The starting design is a nanobody that lies across the strands and neighbouring loops of a fibronectin type-III domain-containing protein from Cyclorrhapha.

Starting nanobody: QVQLQESGGGLVQPGGSLRLSCAASGRDVNIVFSSWFRQAPGKEREFVATASANSEYIFYADSVQGRFTVSRDNAKNTVYLQMNSLKPEDTAVYYCAILVPLPKSKFILYWGQGTQVTVSS

Target: VPSQPSNFRATDIGETAVTLQWSRPTHSSENIVHYELYWNDTYANQDHHKRISNTESYTLDGLYPDTLYYIWLAARSQRGEGATTPPIPVRTKQYGKHF

A model of the two together, with the target as the first chain:
């Protein structure tokens, strides 16, 4: 299975959305078919998951404003889901904060 | 399963200080993130602070920035919230939460039962 994606980070944090960027695993010979995105919604105390296409950027939307999320990512090959990144914390902005 | 027990709440005058503790017990407790939230009567629970185990990430709500400090004691599996320069607006039930790894590279958030902090003359 693949190693963890590289350089996973939030690059644009909005009120209800966050743009995430990463690079494919650096120590994997396997073909990546998809990525698996996970986040924990601290407002609702719920875990979420979405399978996303083989890209290196994704905008996660539908989030609550002024809310802390923990987000992590894994690559998937034909052999299965690989190792995840460490979780990153993202706090969405309050309405009216556009700096 | 992990259980969290908050302590250190109480009644304090404006300008005073309190130190909240959140002790984690259970098998294989490995705290990746700790967080503090609070809920005042009639209001929704709001974020107060979060910190990673390696201190790479430390965030505070604007309303507490500069007055509250998170810390931890890994030997005791305990996280702390030092609250200084307390204001009546800080009156709330304070909850800790911790993010813990699970098998297959998953994570779960555990919540404590809460401790009351009251700031009044």
């Amino acid at each position: 299975v693949p190693s963890q994606p590289s350089n996973f980070r939030a690059t644009d944090i909005g009120e209800t959305a966050v743009t995430l960027q990463w690079s494919r695993p650096t120590h994997s010979s396997e073909n990546i078919v998809h990525y698996e995105l996970y986040w924990n919604d601290t407002y609702a105390n719920q875990d979420h998951h979405k399978r996303i296409s083989n890209t290196e950027s994704y905008t996660l939307d539908g989030l609550y404003p002024d809310t802390l999320y923990y987000i992590w990512l894994a690559a998937r090959s034909q052999r299965g889901e690989g190792a995840t990144t460490p979780p990153i914390p993202v706090r969405t902005k309050q309405y009216g904060k556009h700096f | 399963q992990v259980q969290l027990q908050e302590s250190g709440g109480g009644l304090v005058q404006p300008g005073g200080s309190l130190r909240l503790s959140c002790a984690a017990s259970g098998r294989d407790v490995n705290i990746v993130f700790s967080s503090w939230f609070r809920q005042a009567p009639g209001k929704e629970r709001e974020f107060v602070a979060t910190a990673s185990a390696n201190s790479e990430y430390i965030f505070y709500a604007d309303s507490v920035q500069g007055r509250f400090t998170v810390s931890r004691d890994n030997a005791k599996n305990t996280v702390y919230l030092q609250m200084n320069s307390l204001k009546p607006e800080d009156t709330a039930v304070y909850y800790c939460a911790i993010l813990v790894p699970l098998p297959k590279s998953k994570f779960i958030l555990y919540w404590g039962q809460g401790t009351q902090v009251t700031v009044s003359s």

Numbering is sequential along each chain, not by an antibody scheme. The binder's CDR1, CDR2 and CDR3 converge on target Y70, P87 and P89. CDR3 extends to target W72 and T84, while the framework meets target T42, Y43, N45, L68 and R91. All structures and binding effects here are computed estimates that only experiments could confirm. Edits are always to the binder, and each variant is compared with the reference, the best design so far.

F33L/S105T changes a CDR1 ring resting on target Y70, P87 and P89 and a CDR3 serine touching target T84. The pair is expected to help and becomes the reference. L33 keeps the same partners, while T105 adds a hydrogen bond and packing with target E81, plus a backbone hydrogen bond to target W72. Firmer anchoring of CDR3 may explain the gain, though neither edit is isolated.

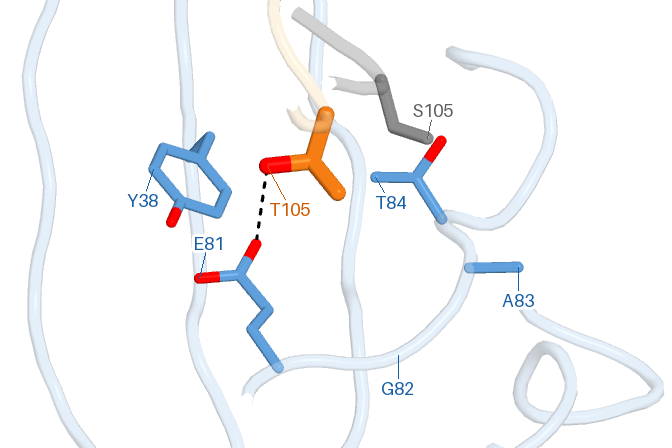
S105T beside target Y38, E81 and T84, with the old side chain gray, the new one orange and target residues blue. Throughout, dashed lines are the polar contacts of just the one model drawn; the text counts only contacts that most of the models share.

In S35I/Y57R/F107A, the outgoing CDR1 serine hydrogen-bonds to target Y70, the CDR2 tyrosine covers target I88 and P89, and the CDR3 phenylalanine lies against target W72 and P87. The variant is predicted to be very harmful. It yields no reliable binding pose, perhaps because a hydroxyl and two packing rings go at once.

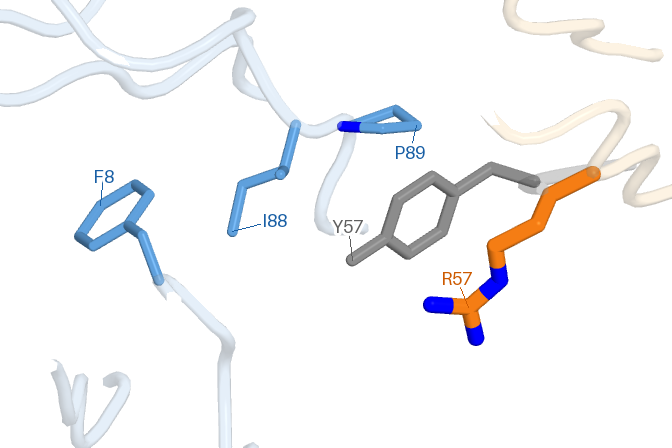
Y57R near target F8, I88 and P89, with the variant laid onto the reference pose.

L33F/F107Y restores the ring over target Y70, P87 and P89 and adds a hydroxyl to the ring on target W72 and P87. By the score it is inferior. Both positions keep their partners and binder T50 regains a hydrogen bond to target Y70, but binder F59 loses target L68 and binder L109 loses target Y70. The bulkier residues may shift how the binder sits.

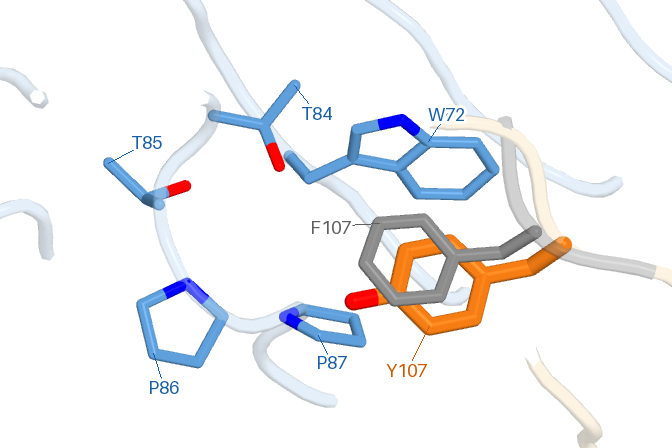
F107Y beside target W72, T84 and P87.

T105I/F107V replaces the CDR3 threonine bonded to target E81 and W72, along with the ring on target W72 and P87. This is expected to hurt badly, and the model cannot place the binder with confidence. Isoleucine has threonine's branching without its hydroxyl, and valine offers far less surface than phenylalanine, so both grips may weaken.

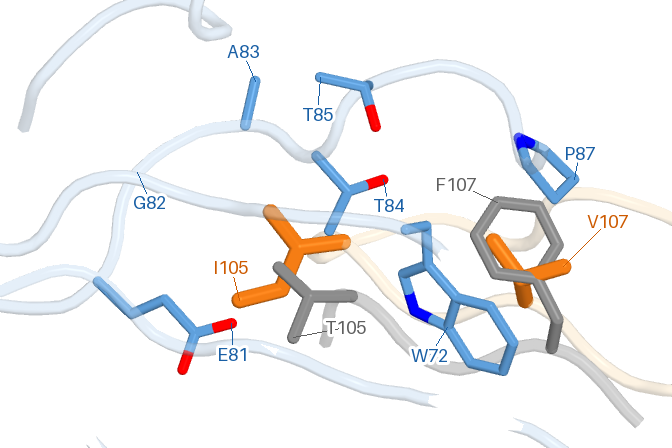
T105I/F107V among target W72, E81, T84 and P87.

S35Q/T105S/F107L alters the hydrogen-bonding partner of target Y70, the threonine at target E81 and the ring on target W72. It is far inferior by the score, with no dependable pose. The new residues keep the polar or hydrophobic character of the old, which suggests that size and shape matter too.

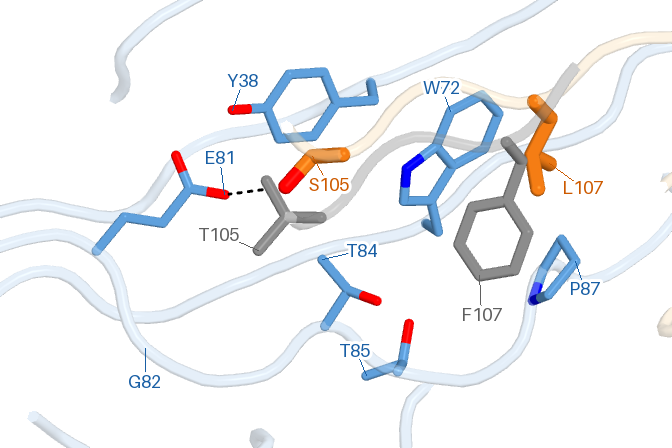
T105S/F107L near target Y38, W72, E81 and P87.

L33I/S52T reshapes the leucine on target Y70, P87 and P89 and adds a methyl to a CDR2 serine with no stable target contact. The prediction is that it helps, and both edits enter the reference. I33 now also reaches target I88, and T52 meets target P89. These compact, branched side chains plausibly fit the nonpolar ridge of target P87, I88 and P89 well enough to offset contacts lost from binder L109 to target N40 and binder W111 to target T42.

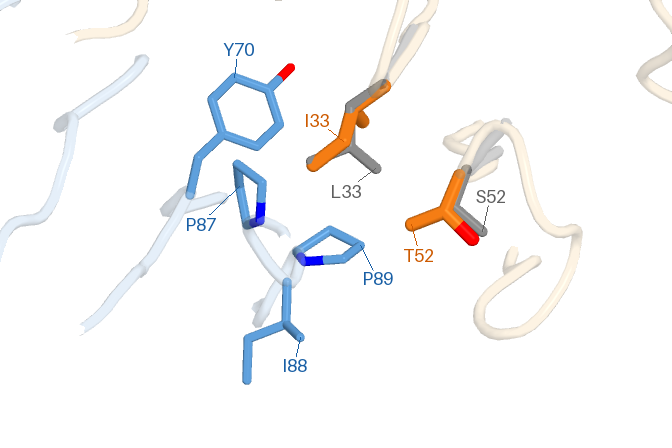
L33I/S52T against target Y70, P87, I88 and P89.

T52I/F59Y edits two CDR2 residues, the threonine on target P89 and a ring spanning target L68, P89 and R91. The combination is predicted to be harmful. I52 still touches target P89, but Y59 keeps only target R91, and binder Y57 loses target I88. The added hydroxyl may displace the ring from a largely nonpolar seat, or the larger I52 may crowd it.

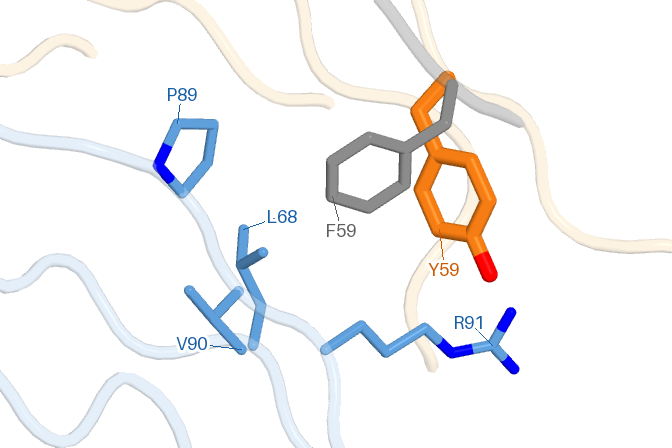
F59Y beside target L68, P89 and R91.

I33M/F59Y pairs the same change to the ring on target L68, P89 and R91 with replacement of the isoleucine on target Y70, P87, I88 and P89. A large loss of binding is expected. M33 retains all its partners, while Y59 holds only target P89. Tyrosine again appears to fit poorly, and methionine's flexibility could add a cost that contacts do not show.

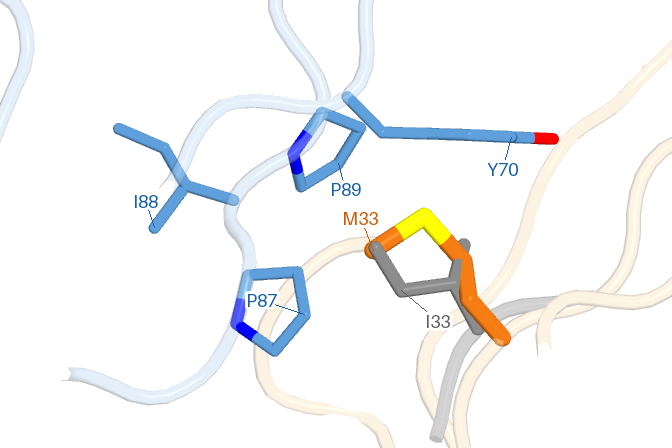
I33M against target Y70, P87, I88 and P89.

T105L/F107S acts on the threonine at target W72, E81 and T84 and the ring on target W72 and P87. The score puts it far below the reference. L105 keeps the backbone bond and still touches target E81, but loses the hydrogen bond to E81 and the contact with target T84. S107 only grazes its partners, and binder F59 leaves target L68 and R91. A looser CDR3 probably unsettles the wider interface.

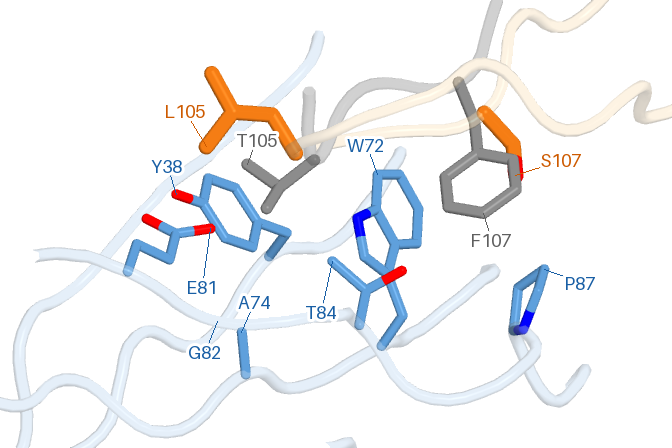
T105L/F107S near target W72, E81, T84 and P87.

With T52N/L99K, the residues exchanged are the threonine on target P89 and a CDR3 leucine on target Y70 and P87. The edits are predicted to be severely harmful, and no convincing pose emerges. Burying a lysine charge against tyrosine and proline is a likely penalty, and asparagine also lacks threonine's methyl.

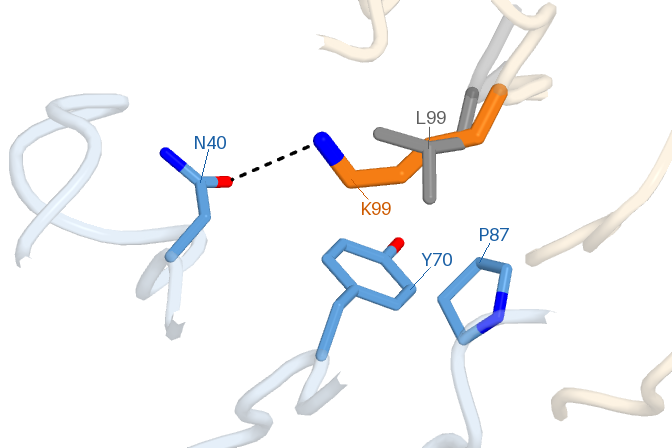
L99K near target N40, Y70 and P87.

V32T/L109M changes a CDR1 valine on target P87 and a CDR3 leucine on target Y70. It is expected to hurt substantially. Yet T32 still touches target P87, and M109 keeps target Y70 while adding target T42 and N45. The contacts do not explain the result, though a hydroxyl may be unwelcome against the proline.

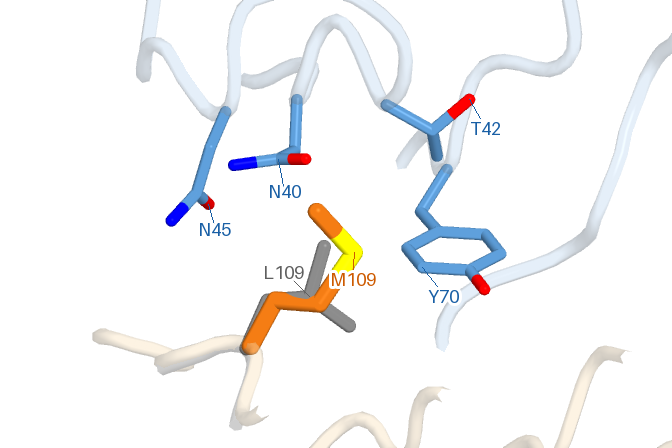
L109M beside target N40, T42, N45 and Y70.

I33M/Y57R/L109I involves the isoleucine on the target's proline ridge, the tyrosine on target I88 and P89, and the leucine on target Y70. This variant is much inferior by the score, and its placement is uncertain. Trading an isoleucine and a ring for long, flexible chains may leave the ridge poorly held, but the blame cannot be divided.

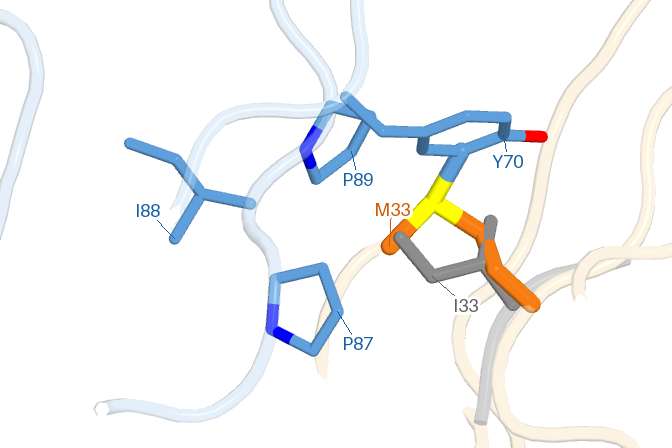
I33M near target Y70, P87, I88 and P89.

I33N/S35E changes that same isoleucine and the serine bonded to target Y70. The predicted harm is large, with no trustworthy pose. An amide likely suits the proline surface poorly, and glutamate brings bulk and charge to a spot that held only a small hydroxyl.

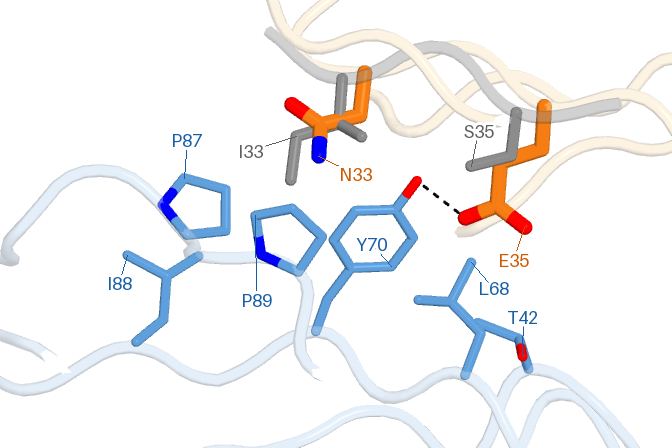
I33N/S35E near target L68, Y70, P87 and P89.

L99F/P101Y/P103G lies wholly in CDR3, at the leucine on target Y70 and P87 and two prolines without lasting target contact. It is predicted to be helpful, and all three edits are carried into the reference. F99 keeps the leucine's partners and adds target N40 and W72, whereas Y101 only brushes target T84 and G103 makes no steady contact. Binder F107 gains target T84, binder L109 shifts from target Y70 to N45, and binder I33 loses target I88. The ring probably fills the space by the target's aromatics better, though removing the prolines may also let the loop settle.

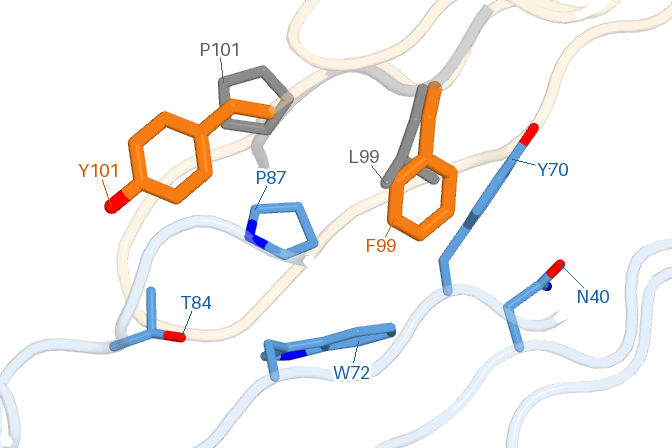
L99F/P101Y beside target N40, Y70, W72, T84 and P87.

Y57R/F99L replaces the ring on target I88 and P89 and the ring on target N40, Y70, W72 and P87. The pair is expected to hurt. R57 keeps only target P89, L99 falls back to target Y70 and P87, and binder T105 loses its hydrogen bond to target E81. Some contacts appear elsewhere, but reduced aromatic packing at both sites likely outweighs them.

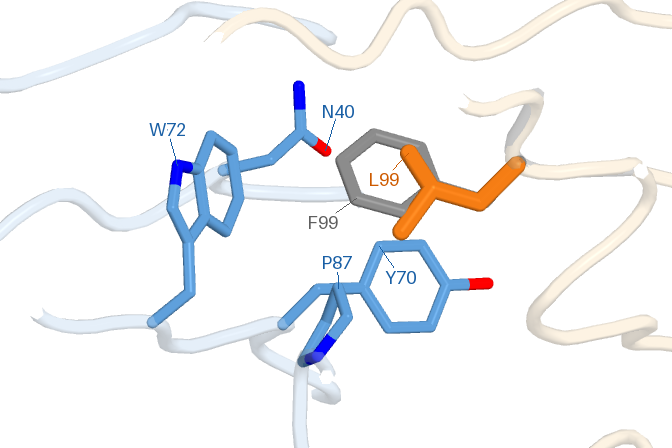
F99L beside target N40, Y70, W72 and P87.

S35G/Y101R takes the serine bonded to target Y70 and the tyrosine skimming target T84. It proves far inferior by the score. G35 hardly reaches target Y70, and R101 only skims target T84, T85 and P86. Binder T50 picks up a hydrogen bond to target Y70, but binder I33, F59 and T105 each lose a partner. The serine may position the binder in a way the substitute bond cannot.

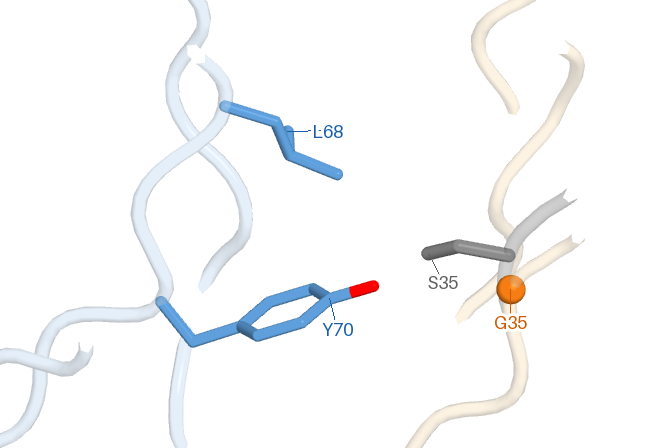
S35G near target L68 and Y70.

T105F/L109K replaces the threonine nestled among target Y38, W72, E81 and T84 and the leucine now on target T42 and N45. It is predicted to be strongly harmful, leaving no well-defined pose. Phenylalanine cannot supply the hydroxyl for target E81 and may be too large, while lysine puts a charge beside neutral residues.

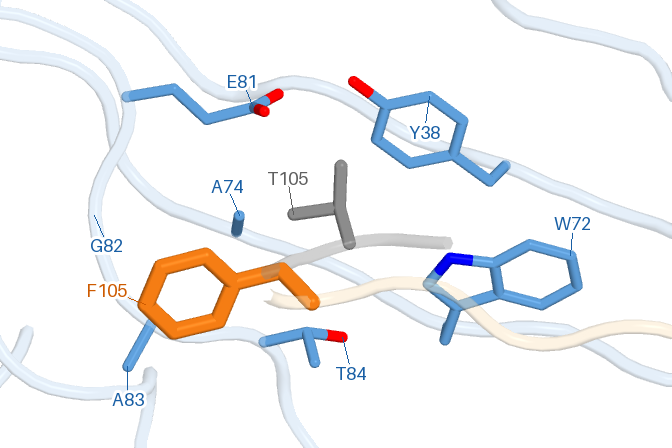
T105F near target Y38, W72, E81 and T84, with the variant laid onto the reference pose.

The best design overall carries F33I/S52T/L99F/P101Y/P103G/S105T. It is far superior to the start by the score, and its interface is predicted with confidence.

Final nanobody: QVQLQESGGGLVQPGGSLRLSCAASGRDVNIVISSWFRQAPGKEREFVATATANSEYIFYADSVQGRFTVSRDNAKNTVYLQMNSLKPEDTAVYYCAIFVYLGKTKFILYWGQGTQVTVSS

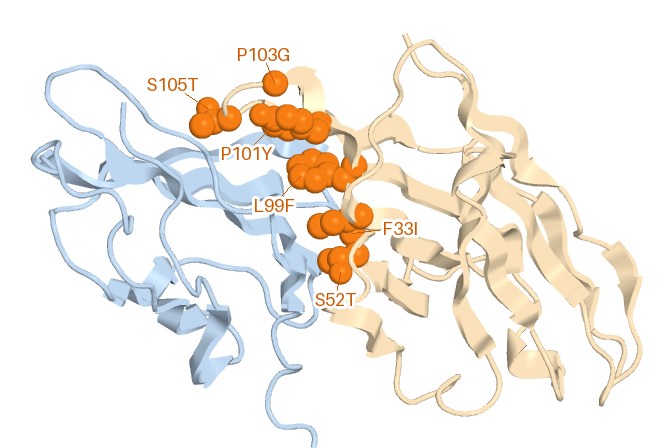
The final complex, with the target pale blue, the binder pale orange and side chains that differ from the start as orange spheres.

Since every variant combines edits, preferences at single positions remain inferences. For this target, the predictions favor close nonpolar cover of its Y70, W72 and P87–P89 ridge. On the binder, that means compact branched residues at V32, I33 and T52, and aromatic rings at Y57, F59, F99 and F107. Small hydroxyl residues supply the polar anchors, binder S35 for target Y70 and binder T105 for target E81. Binder L109 covers target T42 and N45, while in the framework binder E44 bonds to target Y43 and binder F47 rests on target L68 and R91.

The predictions disfavor charged or amide side chains over the nonpolar patch, smaller replacements for binder F107, tyrosine at binder 59 or 107, methionine at binder 33 or 109, and losing the hydroxyl at binder 35 or 105. Extra contacts alone do not ensure better predicted binding.